Biochemist: The target is a SHOCT domain-containing protein from Flavobacteriaceae.

Target sequence: MKILNLLIFFIFSITYSQTAEYGKLTDKSEYEIYLTKTGDTLKVGDTLTIGIPTSDLGFTYISQGGQRVSNTLSDKKVIVDKLKTYGTKKSGYKMYAHFKGYGLIPVLIDYDTALELGEIKNPKIKLNKEQAISKLKEAKELLDLGVITQADYDKLKSELTPLILK

Starting nanobody: QWQLVESGGGLVQAGGSLRLSCTASGFTFSIDYMGWYRQTAGNEREWVAWISSDGSTEYADSVKGRFTISRDNAKNTVYLQMNSLKPEDTAVYYCAALDYDSLPALLDGYWGQGTPVTVSS

Folding the sequences together gives this model.
Amino acid sequence: MKILNLLIFFIFSITYSQTAEYGKLTDKSEYEIYLTKTGDTLKVGDTLTIGIPTSDLGFTYISQGGQRVSNTLSDKKVIVDKLKTYGTKKSGYKMYAHFKGYGLIPVLIDYDTALELGEIKNPKIKLNKEQAISKLKEAKELLDLGVITQADYDKLKSELTPLILK
Amino acid sequence: QWQLVESGGGLVQAGGSLRLSCTASGFTFSIDYMGWYRQTAGNEREWVAWISSDGSTEYADSVKGRFTISRDNAKNTVYLQMNSLKPEDTAVYYCAALDYDSLPALLDGYWGQGTPVTVSS
Repeated sequence: MKILNLLIFFIFSITYSQTAEYGKLTDKSEYEIYLTKTGDTLKVGDTLTIGIPTSDLGFTYISQGGQRVSNTLSDKKVIVDKLKTYGTKKSGYKMYAHFKGYGLIPVLIDYDTALELGEIKNPKIKLNKEQAISKLKEAKELLDLGVITQADYDKLKSELTPLILK
Repeated sequence: QWQLVESGGGLVQAGGSLRLSCTASGFTFSIDYMGWYRQTAGNEREWVAWISSDGSTEYADSVKGRFTISRDNAKNTVYLQMNSLKPEDTAVYYCAALDYDSLPALLDGYWGQGTPVTVSS
């Protein structure tokens, strides 16, 4: 009992200290997990796909060393190296995703703004109810044909059911 | 109050050399990167070179093999040795100093006043 309670508390403490949430950013710090403006989760190690710049001069919300990143990064896949907040108490704080591999200095993404304006492609296409039903019907057919397992089908069903029962 | 003080700009003929320097003082954070940018009239600032506190360097393709960046960490001073200068190198050269966590704030201006370089043909 005591040892299990200690482990549970330790796990919660680690997870809580590593997670940030949009609208509740209060300091300049580094995190492992970010609950984004759209309600999705972004994690260190996630893959992002670069979208289309909002300016003829390059990306506005993706920068490197104070420079706009050129449109040559469009459609590239990048791996989130770090999640860090920047700002002040007066201006408020924003979450920046960092990635490496394009020079000495990390590239920084003003994540929520970049996603909203299409400079980062939305990695999740939220299915409406009708699309979720159609996808579940397709998966049932694949199960019946023996292309996927019962375990594969059950996992997909559990993911789609909340969208269908809305 | 922080300061970045550049020097070494001037007029030089094509094929010539100049050495720029920049000293940083008064920063409340550790300076992880120092570097050089340049700007011509009507254009955005262009990155030229960076050097990290461990001495790692990076150069824009347009200057590789001609320019050398170096750093004296004890003096918080960065240097840019510019050799084989071309008229296309004519610009105002700006020094910058950053920690890793302050990179977005660079758009708000941890750079110096600039030192003009003119390369005549």

All structures and binding changes here are computed predictions, not measurements.

Numbering sequentially along each chain, take the binder mutation S102Y in CDR3. Does predicted binding go down?

Structural biologist: The starting design, our template, has no reliable pose, so S102 has no assignable partners. And no, predicted binding stays about level. The larger aromatic side chain leaves the pose unsettled, and the template stays.

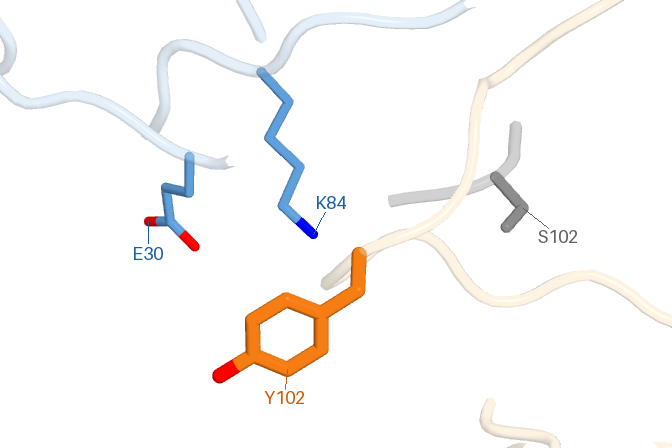
S102Y, with the old binder overlaid on the new pose, shows the old side chain in gray, the new in orange and target E30 and K84 in blue. Here and below, any dashes link polar atoms that lie close in one sampled model; the discussion ignores those that don't recur across predictions.

Biochemist: Would E58D, in CDR2, help or hurt the interaction?

Structural biologist: What E58 touches is uncertain, and the prediction is neither, really. Aspartate keeps the negative charge on a shorter side chain, and the binder still lacks a dependable placement. E58 stays.

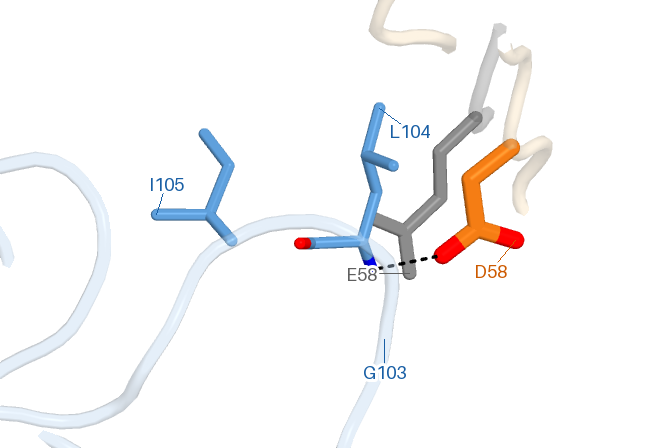
E58D is shown with target G103, L104 and I105.

Biochemist: How would you tag E58Y: better, worse or tie?

Structural biologist: Against the same unplaced glutamate, it is predicted to be worse. Tyrosine trades the charge for a bulky ring, but there is no trustworthy pose to show which change matters.

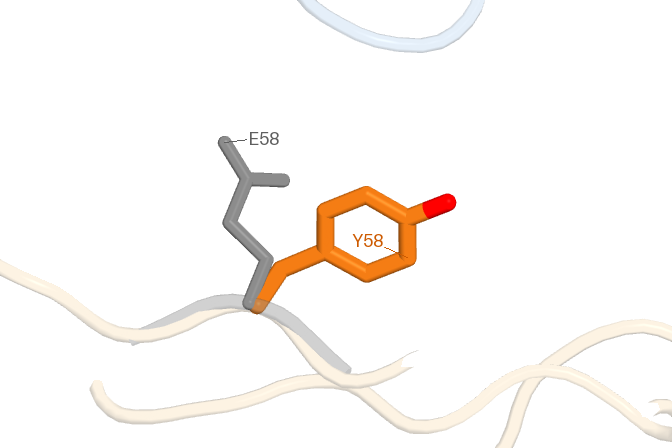
E58Y is shown with the old binder overlaid on the new pose and no target residue near enough to draw.

Biochemist: With E58H at that position, is binding expected to drop?

Structural biologist: Yes, the model has it dropping. Histidine offers a smaller, polar, mostly neutral ring. The pose remains uncertain, so contacts cannot explain the loss.

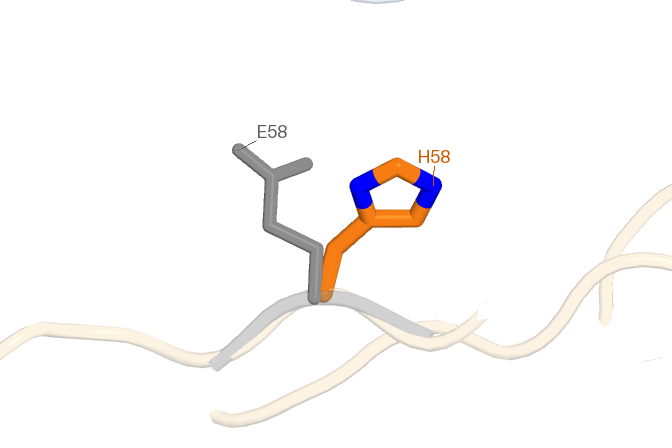
E58H is shown with the old binder overlaid on the new pose and no target residue within drawing range.

Biochemist: Does W50T, also in CDR2, help or hurt?

Structural biologist: W50 has no dependable contacts in this template, and the mutation is predicted to do neither. Swapping a large indole for a small polar group leaves the placement unresolved, so the tie says little about the ring's value. W50 stays.

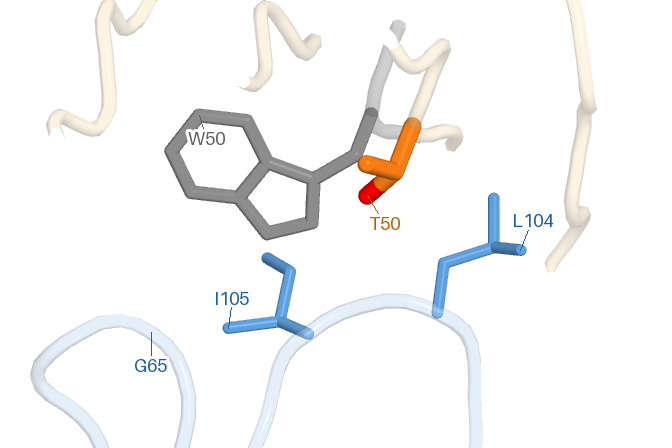
W50T is shown with target G65, L104 and I105.

Biochemist: Back at the glutamate with unknown partners, is E58I better, worse or a tie?

Structural biologist: Worse, in the prediction, again without a clear pose. Isoleucine, tyrosine and histidine all lose ground while aspartate ties, which suggests that this position prefers an acidic side chain.

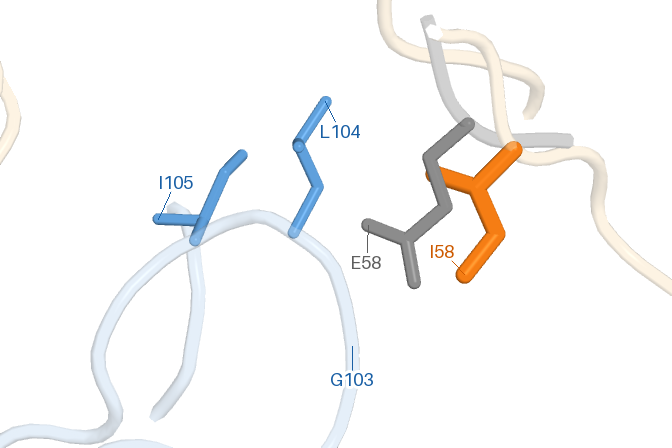
E58I is shown with target G103, L104 and I105.

Biochemist: After Y33W in CDR1, does modelled binding fall?

Structural biologist: The partners of Y33 are unresolved here, but yes, it is predicted to fall. Tryptophan is bulkier and lacks the hydroxyl. Either could matter, and the mutant has no firm pose to decide between them. The starting design remains the template.

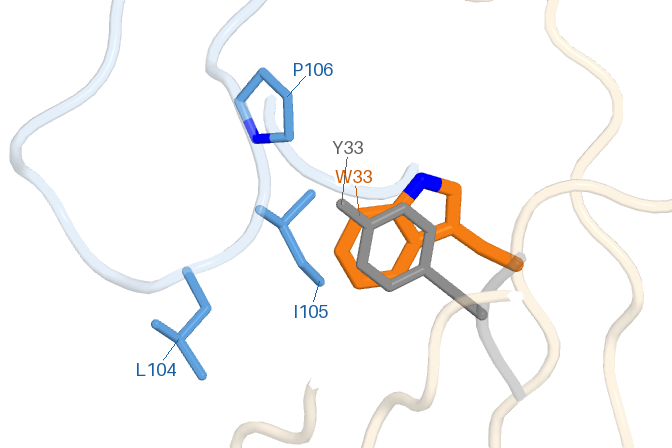
Y33W is shown with target L104, I105 and P106.

Biochemist: Would L106P, in the binder's CDR3, help or hurt?

Structural biologist: The leucine has no contacts I can trust. The mutation is predicted to help, by a large margin. The binder now takes a defined pose, although the proline itself makes no consistent contact with the target. Proline restricts the backbone, so it may hold CDR3 in a shape that presents its neighbors well. This mutant becomes the template.

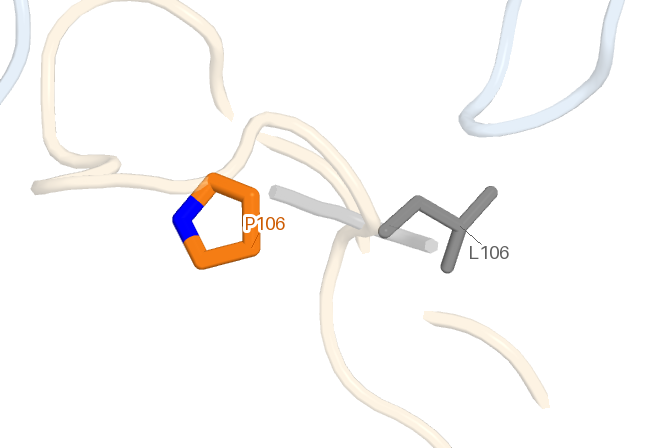
L106P is shown with the old binder overlaid on the new pose and no target residue near enough to draw.

Biochemist: Tag Y100I, in the same loop: better, worse or tie?

Structural biologist: Binder Y100 lies against target H98, I105, P106 and L108. Its side chain hydrogen-bonds to the backbone of target G65 and P106, and its own backbone bonds to target Y86. The mutant is predicted to be worse.

Isoleucine keeps the Y86 bond and still touches target P106 and L108, but loses the rest. A greasy side chain alone probably cannot replace a ring tipped with a hydroxyl. Y100 stays.

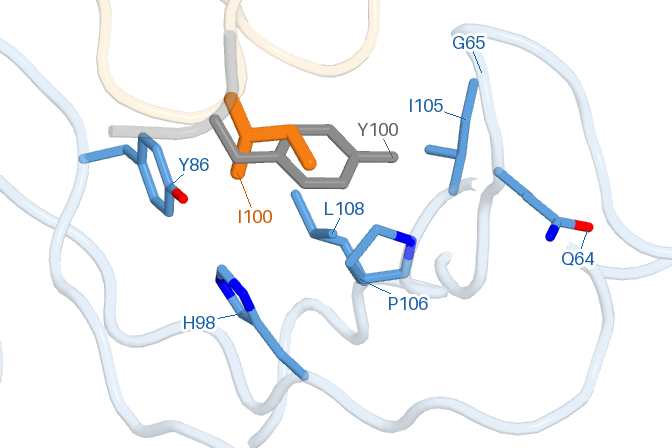
Y100I is shown with target residues including G65, Y86, H98, I105, P106 and L108.

Biochemist: Does predicted binding go down with L98V in CDR3?

Structural biologist: L98 rests against target I105. No, predicted binding goes up instead, and greatly. Valine keeps I105 and adds contact with target G65. Two hydrogen bonds disappear elsewhere, from binder Y37 to the target G65 backbone and from the binder S102 backbone to target K28.

The shorter, branched side chain may sit more snugly against the target's loops, though the contacts alone hardly explain so large a gain. L98V joins L106P in the template.

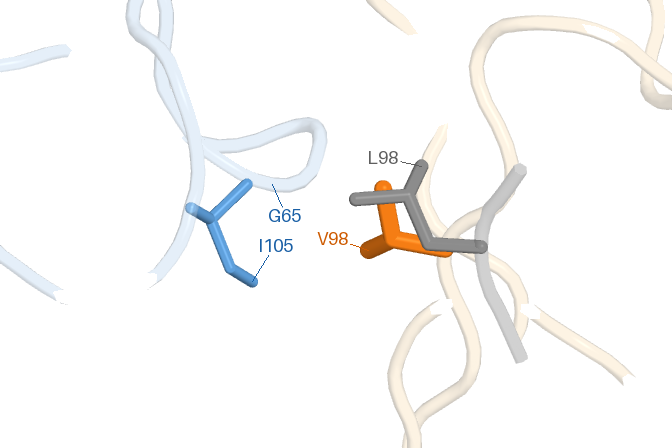
L98V is shown with target G65 and I105.

Biochemist: On that template, would Y100G help or hurt?

Structural biologist: Y100 still hydrogen-bonds to target G65, P106 and Y86, and nestles among H98, I105, P106 and L108. Glycine is predicted to hurt badly, and the binder no longer has a reliable placement. Removing the side chain takes away both ring and hydroxyl, and may also loosen the loop, so the tyrosine looks like an anchor.

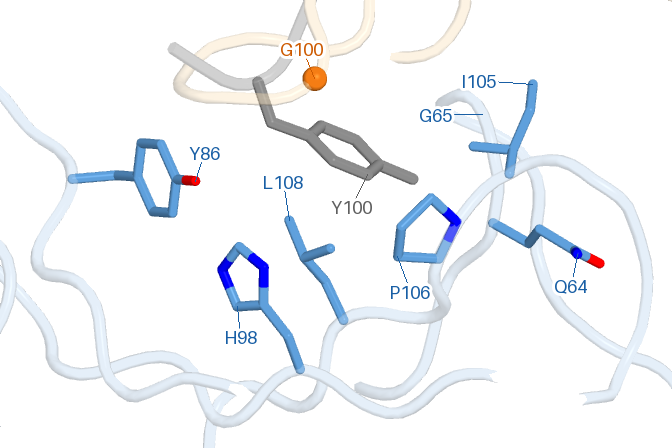
Y100G is overlaid on the template's pose, with target residues including G65, Y86, H98, I105, P106 and L108.

Biochemist: Is L103G, further along CDR3, better, worse or a tie?

Structural biologist: L103 meets the target through a hydrogen bond from its own backbone to K28. The prediction is far worse. Glycine loses that bond and only grazes target Y86. Binder P104 gains contact with target Y86 and Y96, while binder V98 leaves target I105 and binder P106 leaves target Y86, which it touches in this template.

Changes this widespread suggest that the flexible glycine lets the loop rearrange. A side chain can evidently matter even where the contact runs through the backbone. L103 stays.

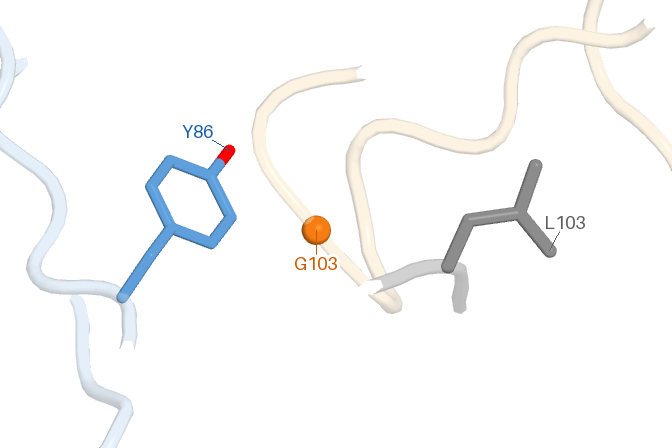
L103G is shown with target Y86.

Biochemist: Is binding expected to weaken with Y100L?

Structural biologist: That replaces the tyrosine bridging the backbones of target G65 and P106. Yes, predicted binding weakens sharply. Leucine retains only the backbone bond to target Y86 and contact with target P106, and the binder's own P106 comes away from Y86. Leucine probably lacks the reach and flat face this site needs, and it has no hydroxyl.

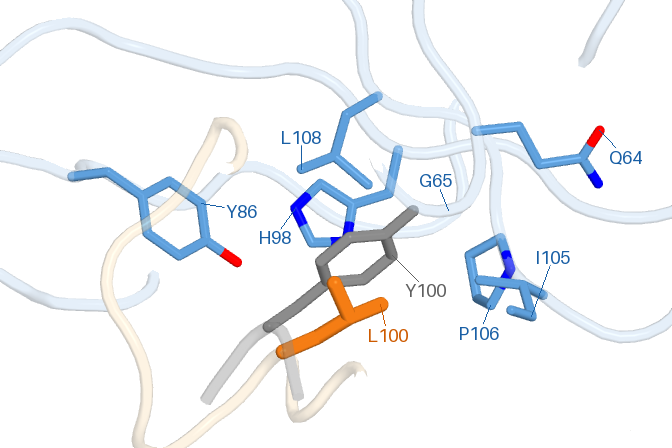
Y100L is shown with target residues including G65, Y86, H98, I105, P106 and L108.

Biochemist: Would D101E, in CDR3, help or hurt?

Structural biologist: D101 forms a salt bridge with target K84, and its backbone hydrogen-bonds to target K28. The mutation is predicted to hurt. Glutamate keeps both interactions, leans against K84 and adds a salt bridge to target K82, but binder Y100 loses contact with target H98.

The longer side chain may nudge the anchor out of place, and an extra bridge between flexible side chains may be too little compensation. D101 stays.

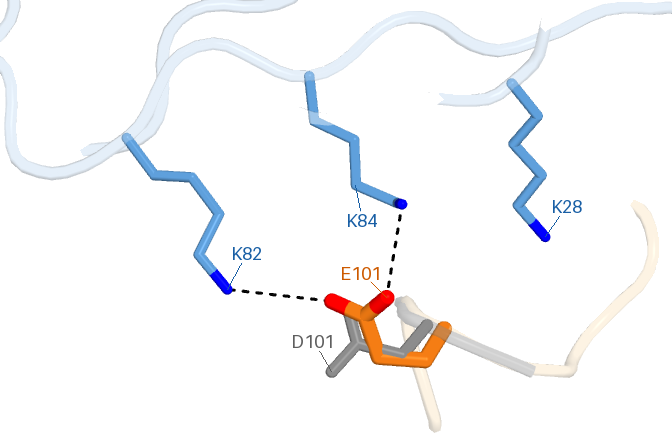
D101E is shown with target K28, K82 and K84.

Biochemist: How would you tag Y100I now that the template carries V98: better, worse or tie?

Structural biologist: The tyrosine has the same hydrogen bonds and packing partners as it does alongside L98. This time the mutant is predicted to be far worse, with no dependable pose. V98 apparently cannot make up for the missing ring and hydroxyl, so the template is unchanged.

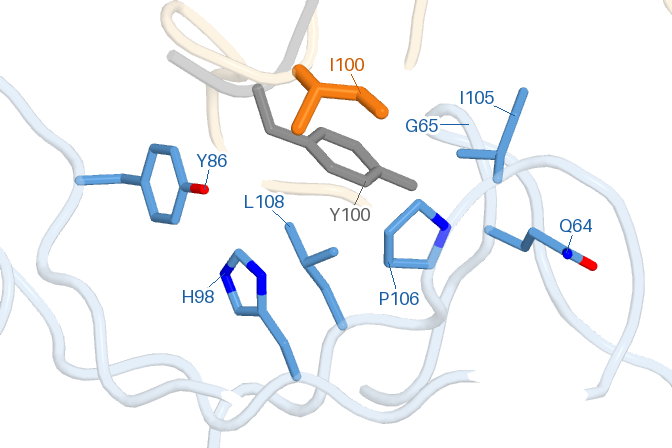
Y100I in the V98 template is shown with target residues including G65, Y86, H98, I105, P106 and L108.

Biochemist: Which design comes out best overall?

Structural biologist: The one carrying L98V and L106P. It is predicted to bind far better than the start, with moderate confidence in the modelled interface.

Final sequence: QWQLVESGGGLVQAGGSLRLSCTASGFTFSIDYMGWYRQTAGNEREWVAWISSDGSTEYADSVKGRFTISRDNAKNTVYLQMNSLKPEDTAVYYCAAVDYDSLPAPLDGYWGQGTPVTVSS

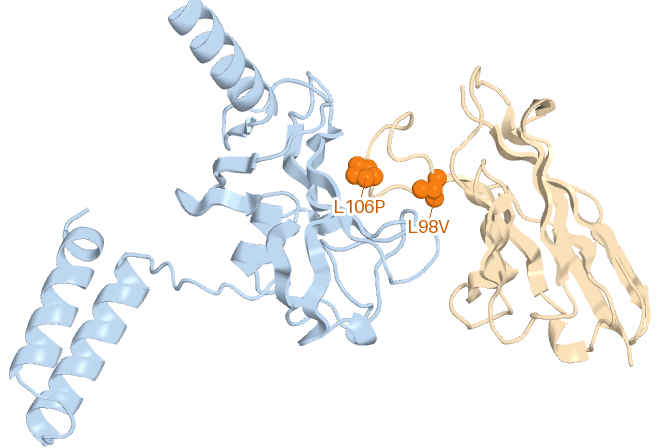
The whole final complex shows the target in pale blue, the binder in pale orange and the L98V and L106P side chains as orange spheres.

Biochemist: So what does this target want from a binder?

Structural biologist: The predictions favor an interface centered on CDR3. Binder position 100 calls for tyrosine, with its ring among target H98, I105, P106 and L108 and its hydroxyl bonded to the target backbone. Around it, they favor a compact valine at 98 against target G65 and I105, and a short acid at 101 facing target K84. Leucine at 103 and proline at 106 probably support the loop's shape while meeting target K28 and Y86, respectively.

Outside CDR3, the final model has binder Y33 covering target L104, I105 and P106, binder W50 against target I105, and framework W111 against target Q67. Binder E58 touches target G103 and L104 and hydrogen-bonds to the L104 backbone. The predictions favor tyrosine over tryptophan at 33 and an acid at 58, and show no preference between tryptophan and threonine at 50, though all those comparisons come from designs without a settled pose.

They disfavor glycine at binder positions 100 and 103, aliphatic substitutes for Y100, a ring or isoleucine at 58, and a longer acid at 101, even when it adds a salt bridge.